# Reshaping a minibinder for a LytTR family regulator

The target is a LytTR family transcriptional regulator from Paenibacillus.

Target sequence: MSISVYCVRMDPVDNQVVCKNLDILNEVLFMGVTSRPVKKGVKAQYPPGIPMFVTAEATYFQLHSVESYQRMLLPHGFDLFHSSYLVNVPLVDRIEIGRYGNDAYFKGGGSIHVPVSRPKTEEYRQSCY

Starting binder: QKYKEEFKDKEVIITRKELFILYEFFEAFKKNDKKEINKLYKKYKKQGMDEKIYYLAKYMAEQ

Predicted starting complex, target first:
């Protein structure tokens, strides 16, 4: 089963913006939210507050609302590990318990991680270290 | 439609300037604001906009 969504890659290659279908269920580790630039005078490269799809290879965004994708993906194995991070649970490798917070890591994701809320850490105790 | 087949399985490469034009059309299509869509089309077509940007925005908004 797959859900294909036409997305914009955030990291250009040779200053070109690539648009392509992304296989959400198989490629996306988690959906986050784009943020505003912190420094004054820096122009945004993309709208803030839109879906950010993080894969092992690159980060993409879509122009529909974060709420719309949360509703679409929750029935398909995604879960909110934190208020801003909708995680593809089948792709989670482990949850690391730390002194100052817990982080979920992903199969094939290297150092990519997201914070895990206390309730969700308890819910997924089998994946905890 | 014909343009859906052109985008369905293909990577499309655009410029950063075209990305900003895409944003404007996407918002207008999402709101179904026909007057704004026509205004944007006339404006950017006069500036030499590639037609693919219009159709890409429509395609993405319909998803």

All structures and binding outcomes here are computer predictions, not measurements.

## The binder's strand and the loop before it

What does Lys8→Glu/Glu11→Ser/Phe20→Met, in the binder's first loop and second helix, do? Predicted binding is reduced, so the starting design remains the running best. Position 8 loses its backbone hydrogen bond to target Asn21, and Ser11 only grazes target Lys20, where Glu11 rested. Met20, like Phe20, makes little contact. Hydrogen bonds to target Tyr6 and Gln45 also disappear, suggesting a wider loosening.

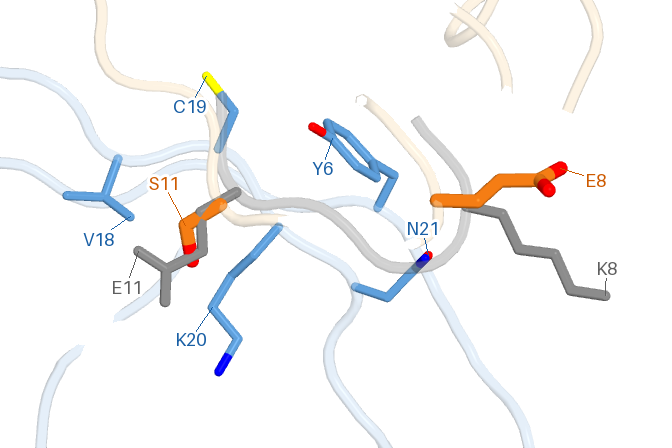
Glu11→Ser and Lys8→Glu, with old side chains in gray, new ones in orange, and target residues including Lys20 and Asn21 in blue. These views use one predicted model apiece and draw its polar contacts as dashes; the description keeps to bonds found in a majority of the models.

How does Ile14→Met/Leu19→Ile, in the strand and second helix, fare? It comes out behind in the prediction and is dropped. Met14 keeps the backbone pairing with target Val17 and reaches target Val8, which position 19 gives up. Binder Gln63 also lets go of target Tyr6. Both swaps preserve hydrophobic character, so shape may matter here too.

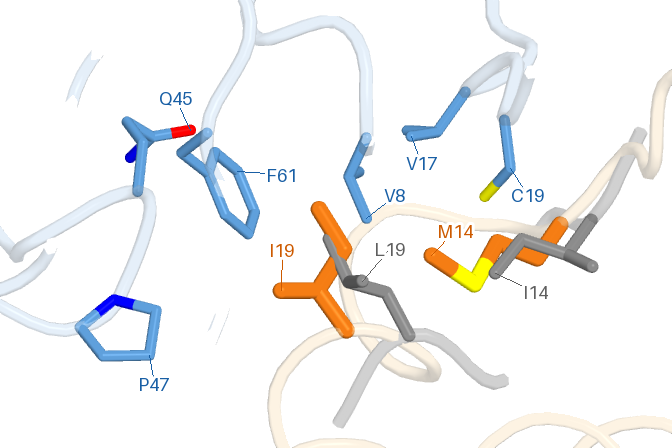
Ile14→Met and Leu19→Ile beside target Val8, Val17, Cys19 and Phe61.

## The face of the second helix

What happens with Phe20→Trp alone? Predicted affinity increases, and this variant becomes the running best. Phe20 merely brushed target Ala44, whereas Trp20 lies against both Ala44 and Gln45. The larger ring probably bridges a gap to this target loop. Binder Arg16 also gains contact with target Asn15.

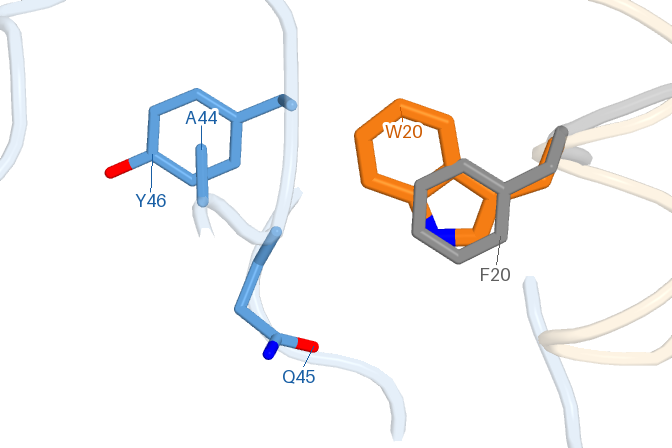
Phe20→Trp with target Ala44, Gln45 and Tyr46.

Where does adding Tyr3→Trp/Lys4→Arg/Tyr23→Ile lead? The variant comes out ahead in the prediction, and all three swaps are kept. Positions 3 and 4, in the first helix, have no lasting target contact before or after. Ile23 stays against target Pro47 and Leu63 but lacks tyrosine's hydrogen bond to the Gln45 backbone and its contacts with Tyr46 and Phe61. Binder Leu56 now meets target Cys19, yet the contacts offer no clear explanation for the gain.

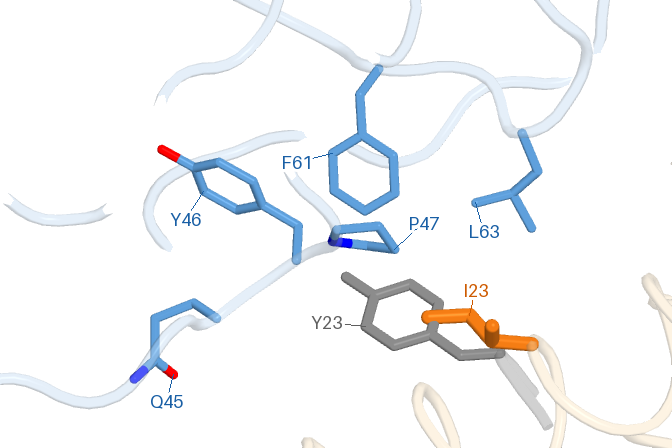
Tyr23→Ile among target Gln45, Tyr46, Pro47, Phe61 and Leu63.

What is the effect of Arg16→Ile/Phe26→His, both in the second helix? Predicted binding is essentially unchanged, and the running best stands. Position 16 trades a hydrogen bond to target Gln45 for contact with Pro12 and a backbone hydrogen bond to Asn15, possibly an even exchange. His26 lies against target Leu63 and His64, as Phe26 did.

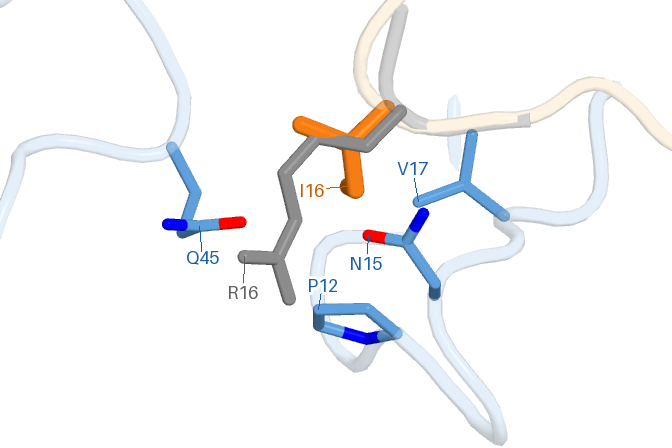
Arg16→Ile with target Pro12, Asn15 and Gln45.

And what of reversing two charges with Arg16→Glu/Lys17→Glu? Predicted binding is improved, giving a new running best. Glu16 leaves target Gln45 for Pro12 and a backbone hydrogen bond to Asn15, which binder Thr15 now touches too. Position 17 has no steady contact either way. Ile16 made similar contacts in a variant that gained nothing, so the added negative charge may contribute, though neither swap is tested alone.

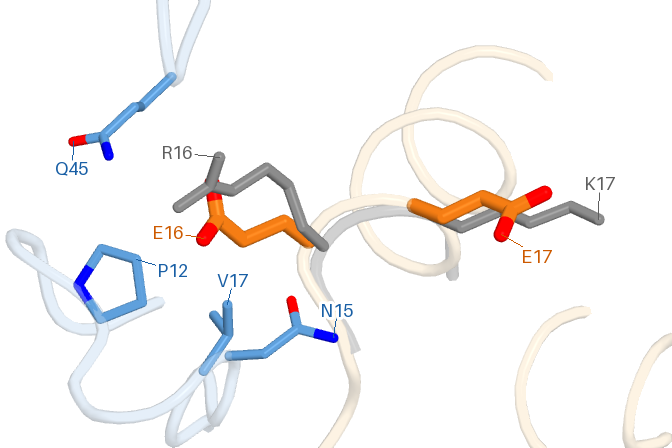
Arg16→Glu and Lys17→Glu, shown with target Pro12, Asn15 and Gln45.

## The last helix and the strand

What follows from Met60→Phe/Ala61→His in the binder's last helix? Predicted affinity increases, and both swaps carry forward. Met60 touched target Tyr6 and Leu63, while Phe60 spans Tyr6, Cys7, Val8 and Cys19, retaining the backbone hydrogen bond to His64. A broad ring plausibly suits this largely nonpolar patch of strands. His61 adds its own backbone hydrogen bond to target His64, which Ala61 hardly reached.

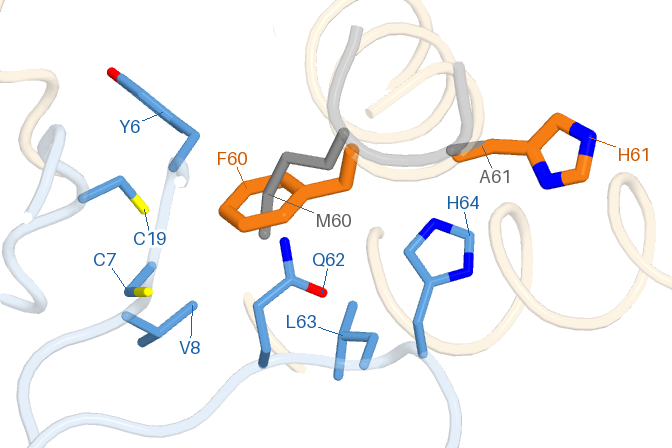
Met60→Phe and Ala61→His beside target Tyr6, Cys7, Val8, Cys19 and His64.

How does the design respond to Val12→Phe/His61→Ile, in the strand and last helix? It falls behind in the prediction, so neither swap stays. Position 12 still pairs with the backbone of target Cys19, and position 61 keeps its backbone bond to target His64. Neither new side chain adds packing, and the contacts leave the decline unexplained.

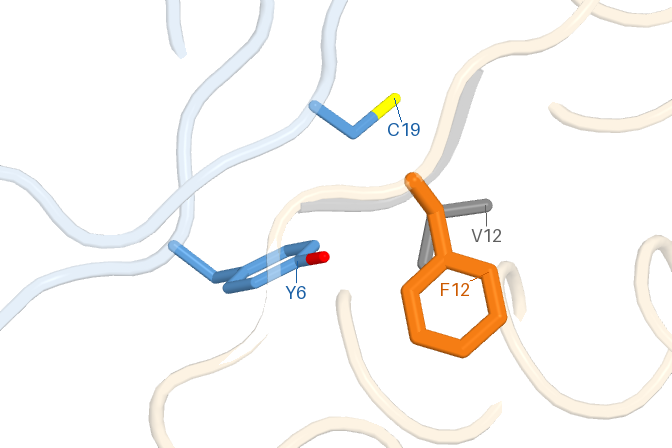
Val12→Phe near target Tyr6 and Cys19.

What about Ile14→Glu/Phe26→Leu, in the strand and second helix? Predicted binding is greatly reduced, and the variant is set aside. Ile14 lay against target Val17 and Cys19, and Phe26 against target Leu63 and His64, but this binder cannot be placed reliably. Burying a charge at position 14 is a likely cost, although losing the ring at 26 may matter too.

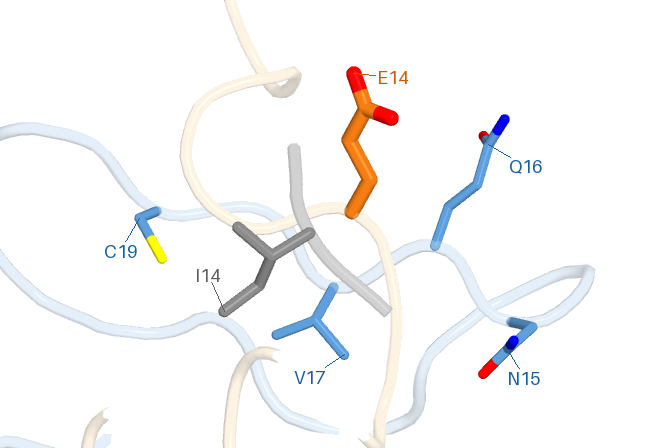
Ile14→Glu, overlaid on the earlier design's pose, with target Asn15, Gln16, Val17 and Cys19.

How do positive charges fare, as in Ile14→Lys/Leu19→Lys? Predicted affinity decreases sharply, leaving the running best in place. The binder adopts a different pose: position 14 moves from target Val17 and Cys19 to His64, and position 19 from target Val8 and Phe61 to Val17. The original nonpolar site probably cannot compensate for stripping water from lysine.

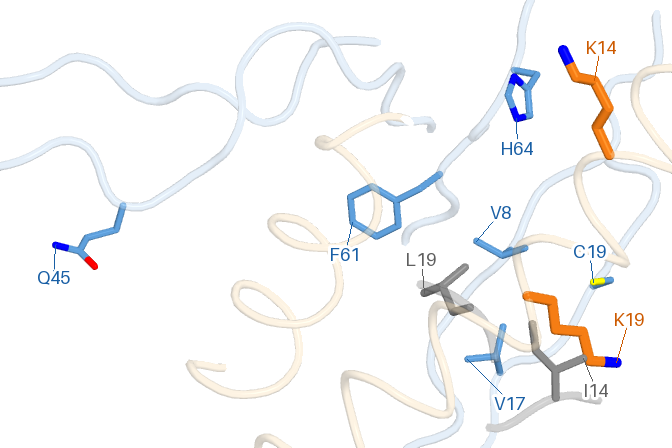
Leu19→Lys and Ile14→Lys with target Val8, Val17, Phe61 and His64.

What comes of Ile14→Met/Thr15→Trp, where the strand runs into a loop? This variant lands far behind in the prediction and is discarded. The binder shifts, leaving Met14 without a steady partner, while Trp15 packs and hydrogen-bonds with target His64 in place of threonine's contact with Asn15. Met14 kept the strand pairing in an earlier variant, so the bulky tryptophan, or the combination, may drive the shift.

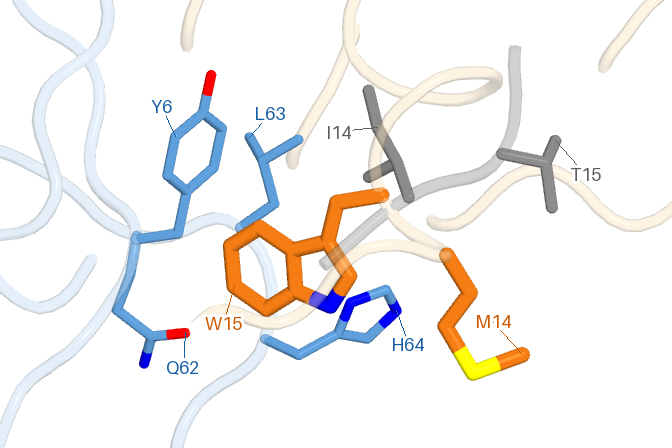
Ile14→Met and Thr15→Trp near target Tyr6, Leu63 and His64, with the old binder overlaid on the new pose.

What does the single swap Phe60→Leu do? Predicted binding is reduced, so Phe60 stays. Leu60 retains contact with target Tyr6 and the backbone bond to His64, but no longer reaches Cys7, Val8 or Cys19. Being hydrophobic is apparently only part of this position's job, and the ring's reach seems to count as well.

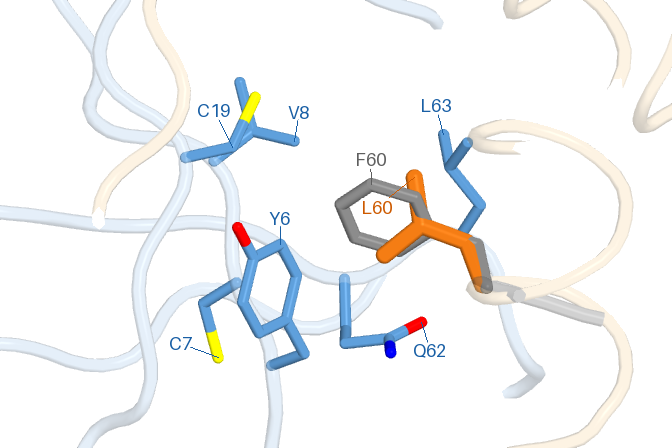
Phe60→Leu beside target Tyr6, Cys7, Val8 and Cys19.

## The central patch and its rim

Where does Asp9→Pro/Ile13→Lys/Leu22→Phe, spanning loop, strand and second helix, leave the design? It is far behind in the prediction and is not kept. Pro9 meets target Tyr6, and Phe22 sits against target Leu63, which Leu22 only skimmed. Lys13 keeps isoleucine's contact with target Gln16 and adds salt bridges to target Asp11 and Asp14. However, binder Thr15 and Glu16 detach from the target loop bearing Pro12 and Asn15, which may outweigh those additions.

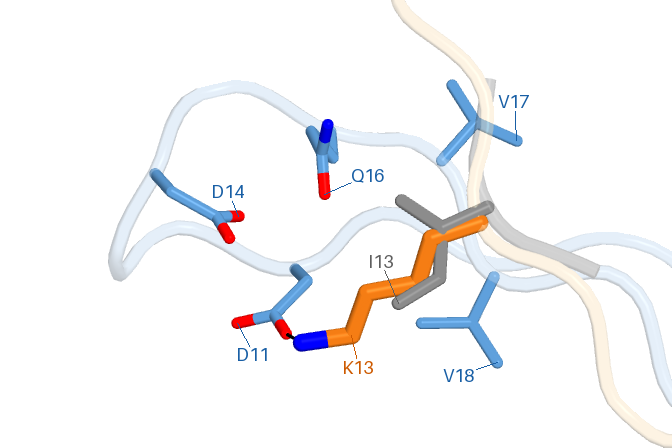
Ile13→Lys with target Asp11, Asp14, Gln16 and Val18.

What results from Ile13→Ala/Phe60→Arg? Predicted affinity decreases steeply, and the running best holds. No dependable pose emerges, so the new contacts are unknown. Alanine offers target Gln16 less surface than isoleucine did, and arginine would bring charge to the patch around target Val8 and Cys19. Either could contribute.

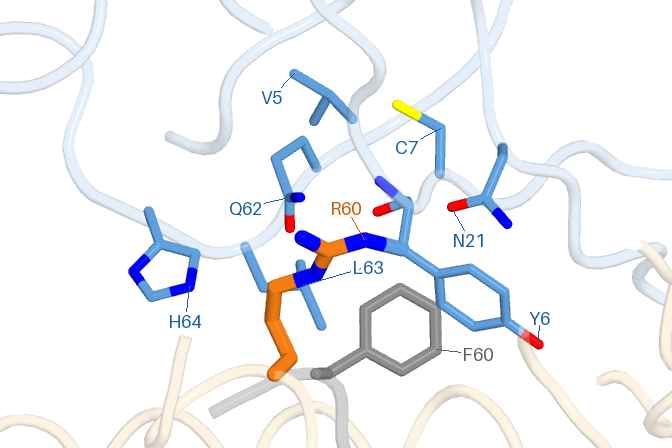
Phe60→Arg, shown with target Tyr6, Cys7, Leu63 and His64.

How does the polar pair Leu19→His/Phe60→Ser compare? Predicted binding is much reduced, and both swaps are dropped. His19 keeps target Phe61, reaches Pro12 and Val17 and hydrogen-bonds to Tyr46, but leaves Val8. Ser60 touches target Leu63 instead of the strands that Phe60 covered. The new hydrogen bond seems a poor substitute for the lost nonpolar packing.

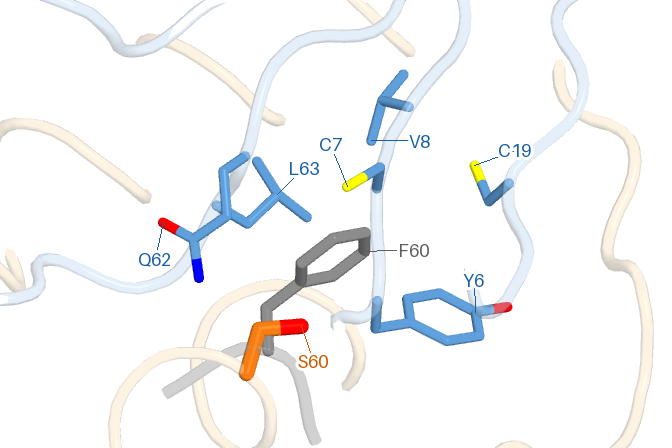
Phe60→Ser with target Tyr6, Val8, Cys19 and Leu63.

What changes with Glu11→Arg/Glu17→Met, in the first loop and second helix? The variant comes out behind in the prediction and goes no further. Position 11 moves from target Lys20 to Val18, while position 17 still lacks a steady contact. Binder Trp20 also loses target Tyr46 and Pro47. Placing a positive charge near target Lys20 may be unfavorable, but the swaps cannot be judged separately.

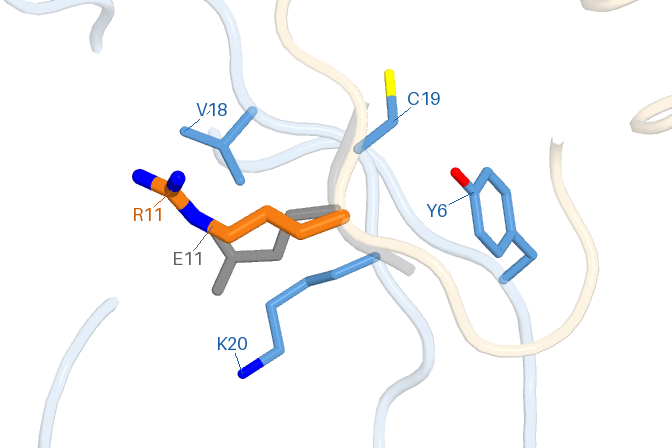
Glu11→Arg near target Val18, Cys19 and Lys20.

What does Leu19→Glu do by itself? Predicted affinity decreases greatly, so leucine stays. Glu19 abandons target Val8 and Phe61 for Val17 and Tyr46, hydrogen-bonding to the latter, and binder Trp20 comes away from target Tyr46 and Pro47. The carboxylate probably avoids the nonpolar site and unsettles its neighbor in doing so.

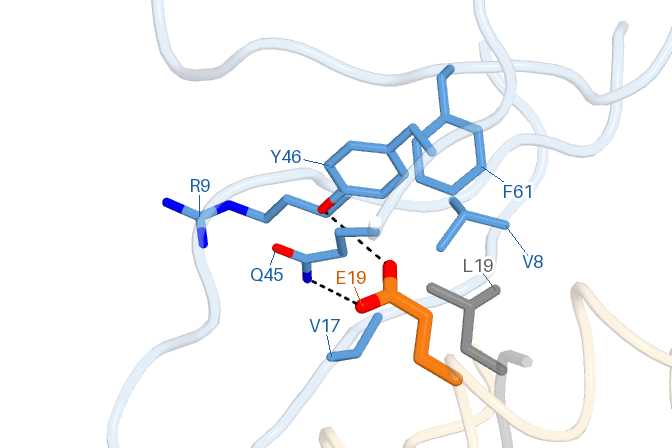
Leu19→Glu among target Val8, Val17, Tyr46 and Phe61.

## The interface as a whole

The best design overall carries Tyr3→Trp/Lys4→Arg/Arg16→Glu/Lys17→Glu/Phe20→Trp/Tyr23→Ile/Met60→Phe/Ala61→His. Its interface is confidently modelled, and its predicted binding is greatly improved over the start.

Final binder: QKWREEFKDKEVIITEEELWILIEFFEAFKKNDKKEINKLYKKYKKQGMDEKIYYLAKYFHEQ

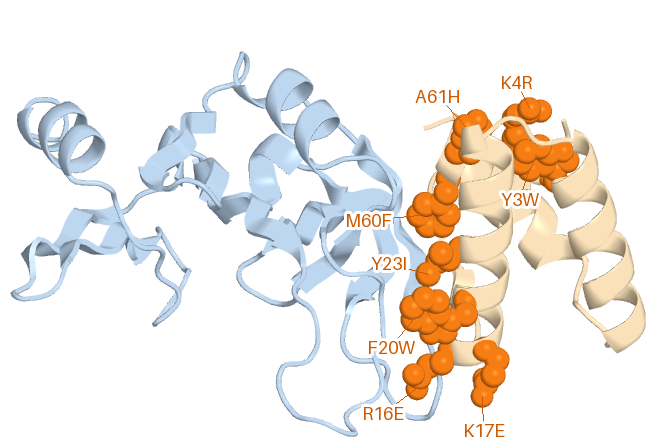
The final complex, with the target in pale blue, the binder in pale orange and side chains that differ from the start as orange spheres.

The predictions favor a hydrophobic center, with binder Ile14 on target Val17 and Cys19, Leu19 on target Val8 and Phe61, and an aromatic Phe60 reaching across target Tyr6, Cys7, Val8 and Cys19. Backbone hydrogen bonds hold binder positions 12 and 14 to the target's strand, and positions 60 and 61 to its His64.

Around that center, they favor a large ring at binder position 20 against target Gln45, Tyr46 and Pro47. Nonpolar Ile23 and Phe26 cover target Leu63, and glutamates at binder positions 11, 16 and 17 accompany the better predictions, although these are tested only in combinations. Single swaps support Leu19, Trp20 and Phe60 directly.

The predictions disfavor charged or polar side chains at binder positions 14, 19 and 60, a smaller hydrophobe at 60, and possibly extra bulk at 12 or 15. New salt bridges and hydrogen bonds do not rescue predicted binding in variants that give up the central packing or the hold on the target's Pro12–Asn15 loop.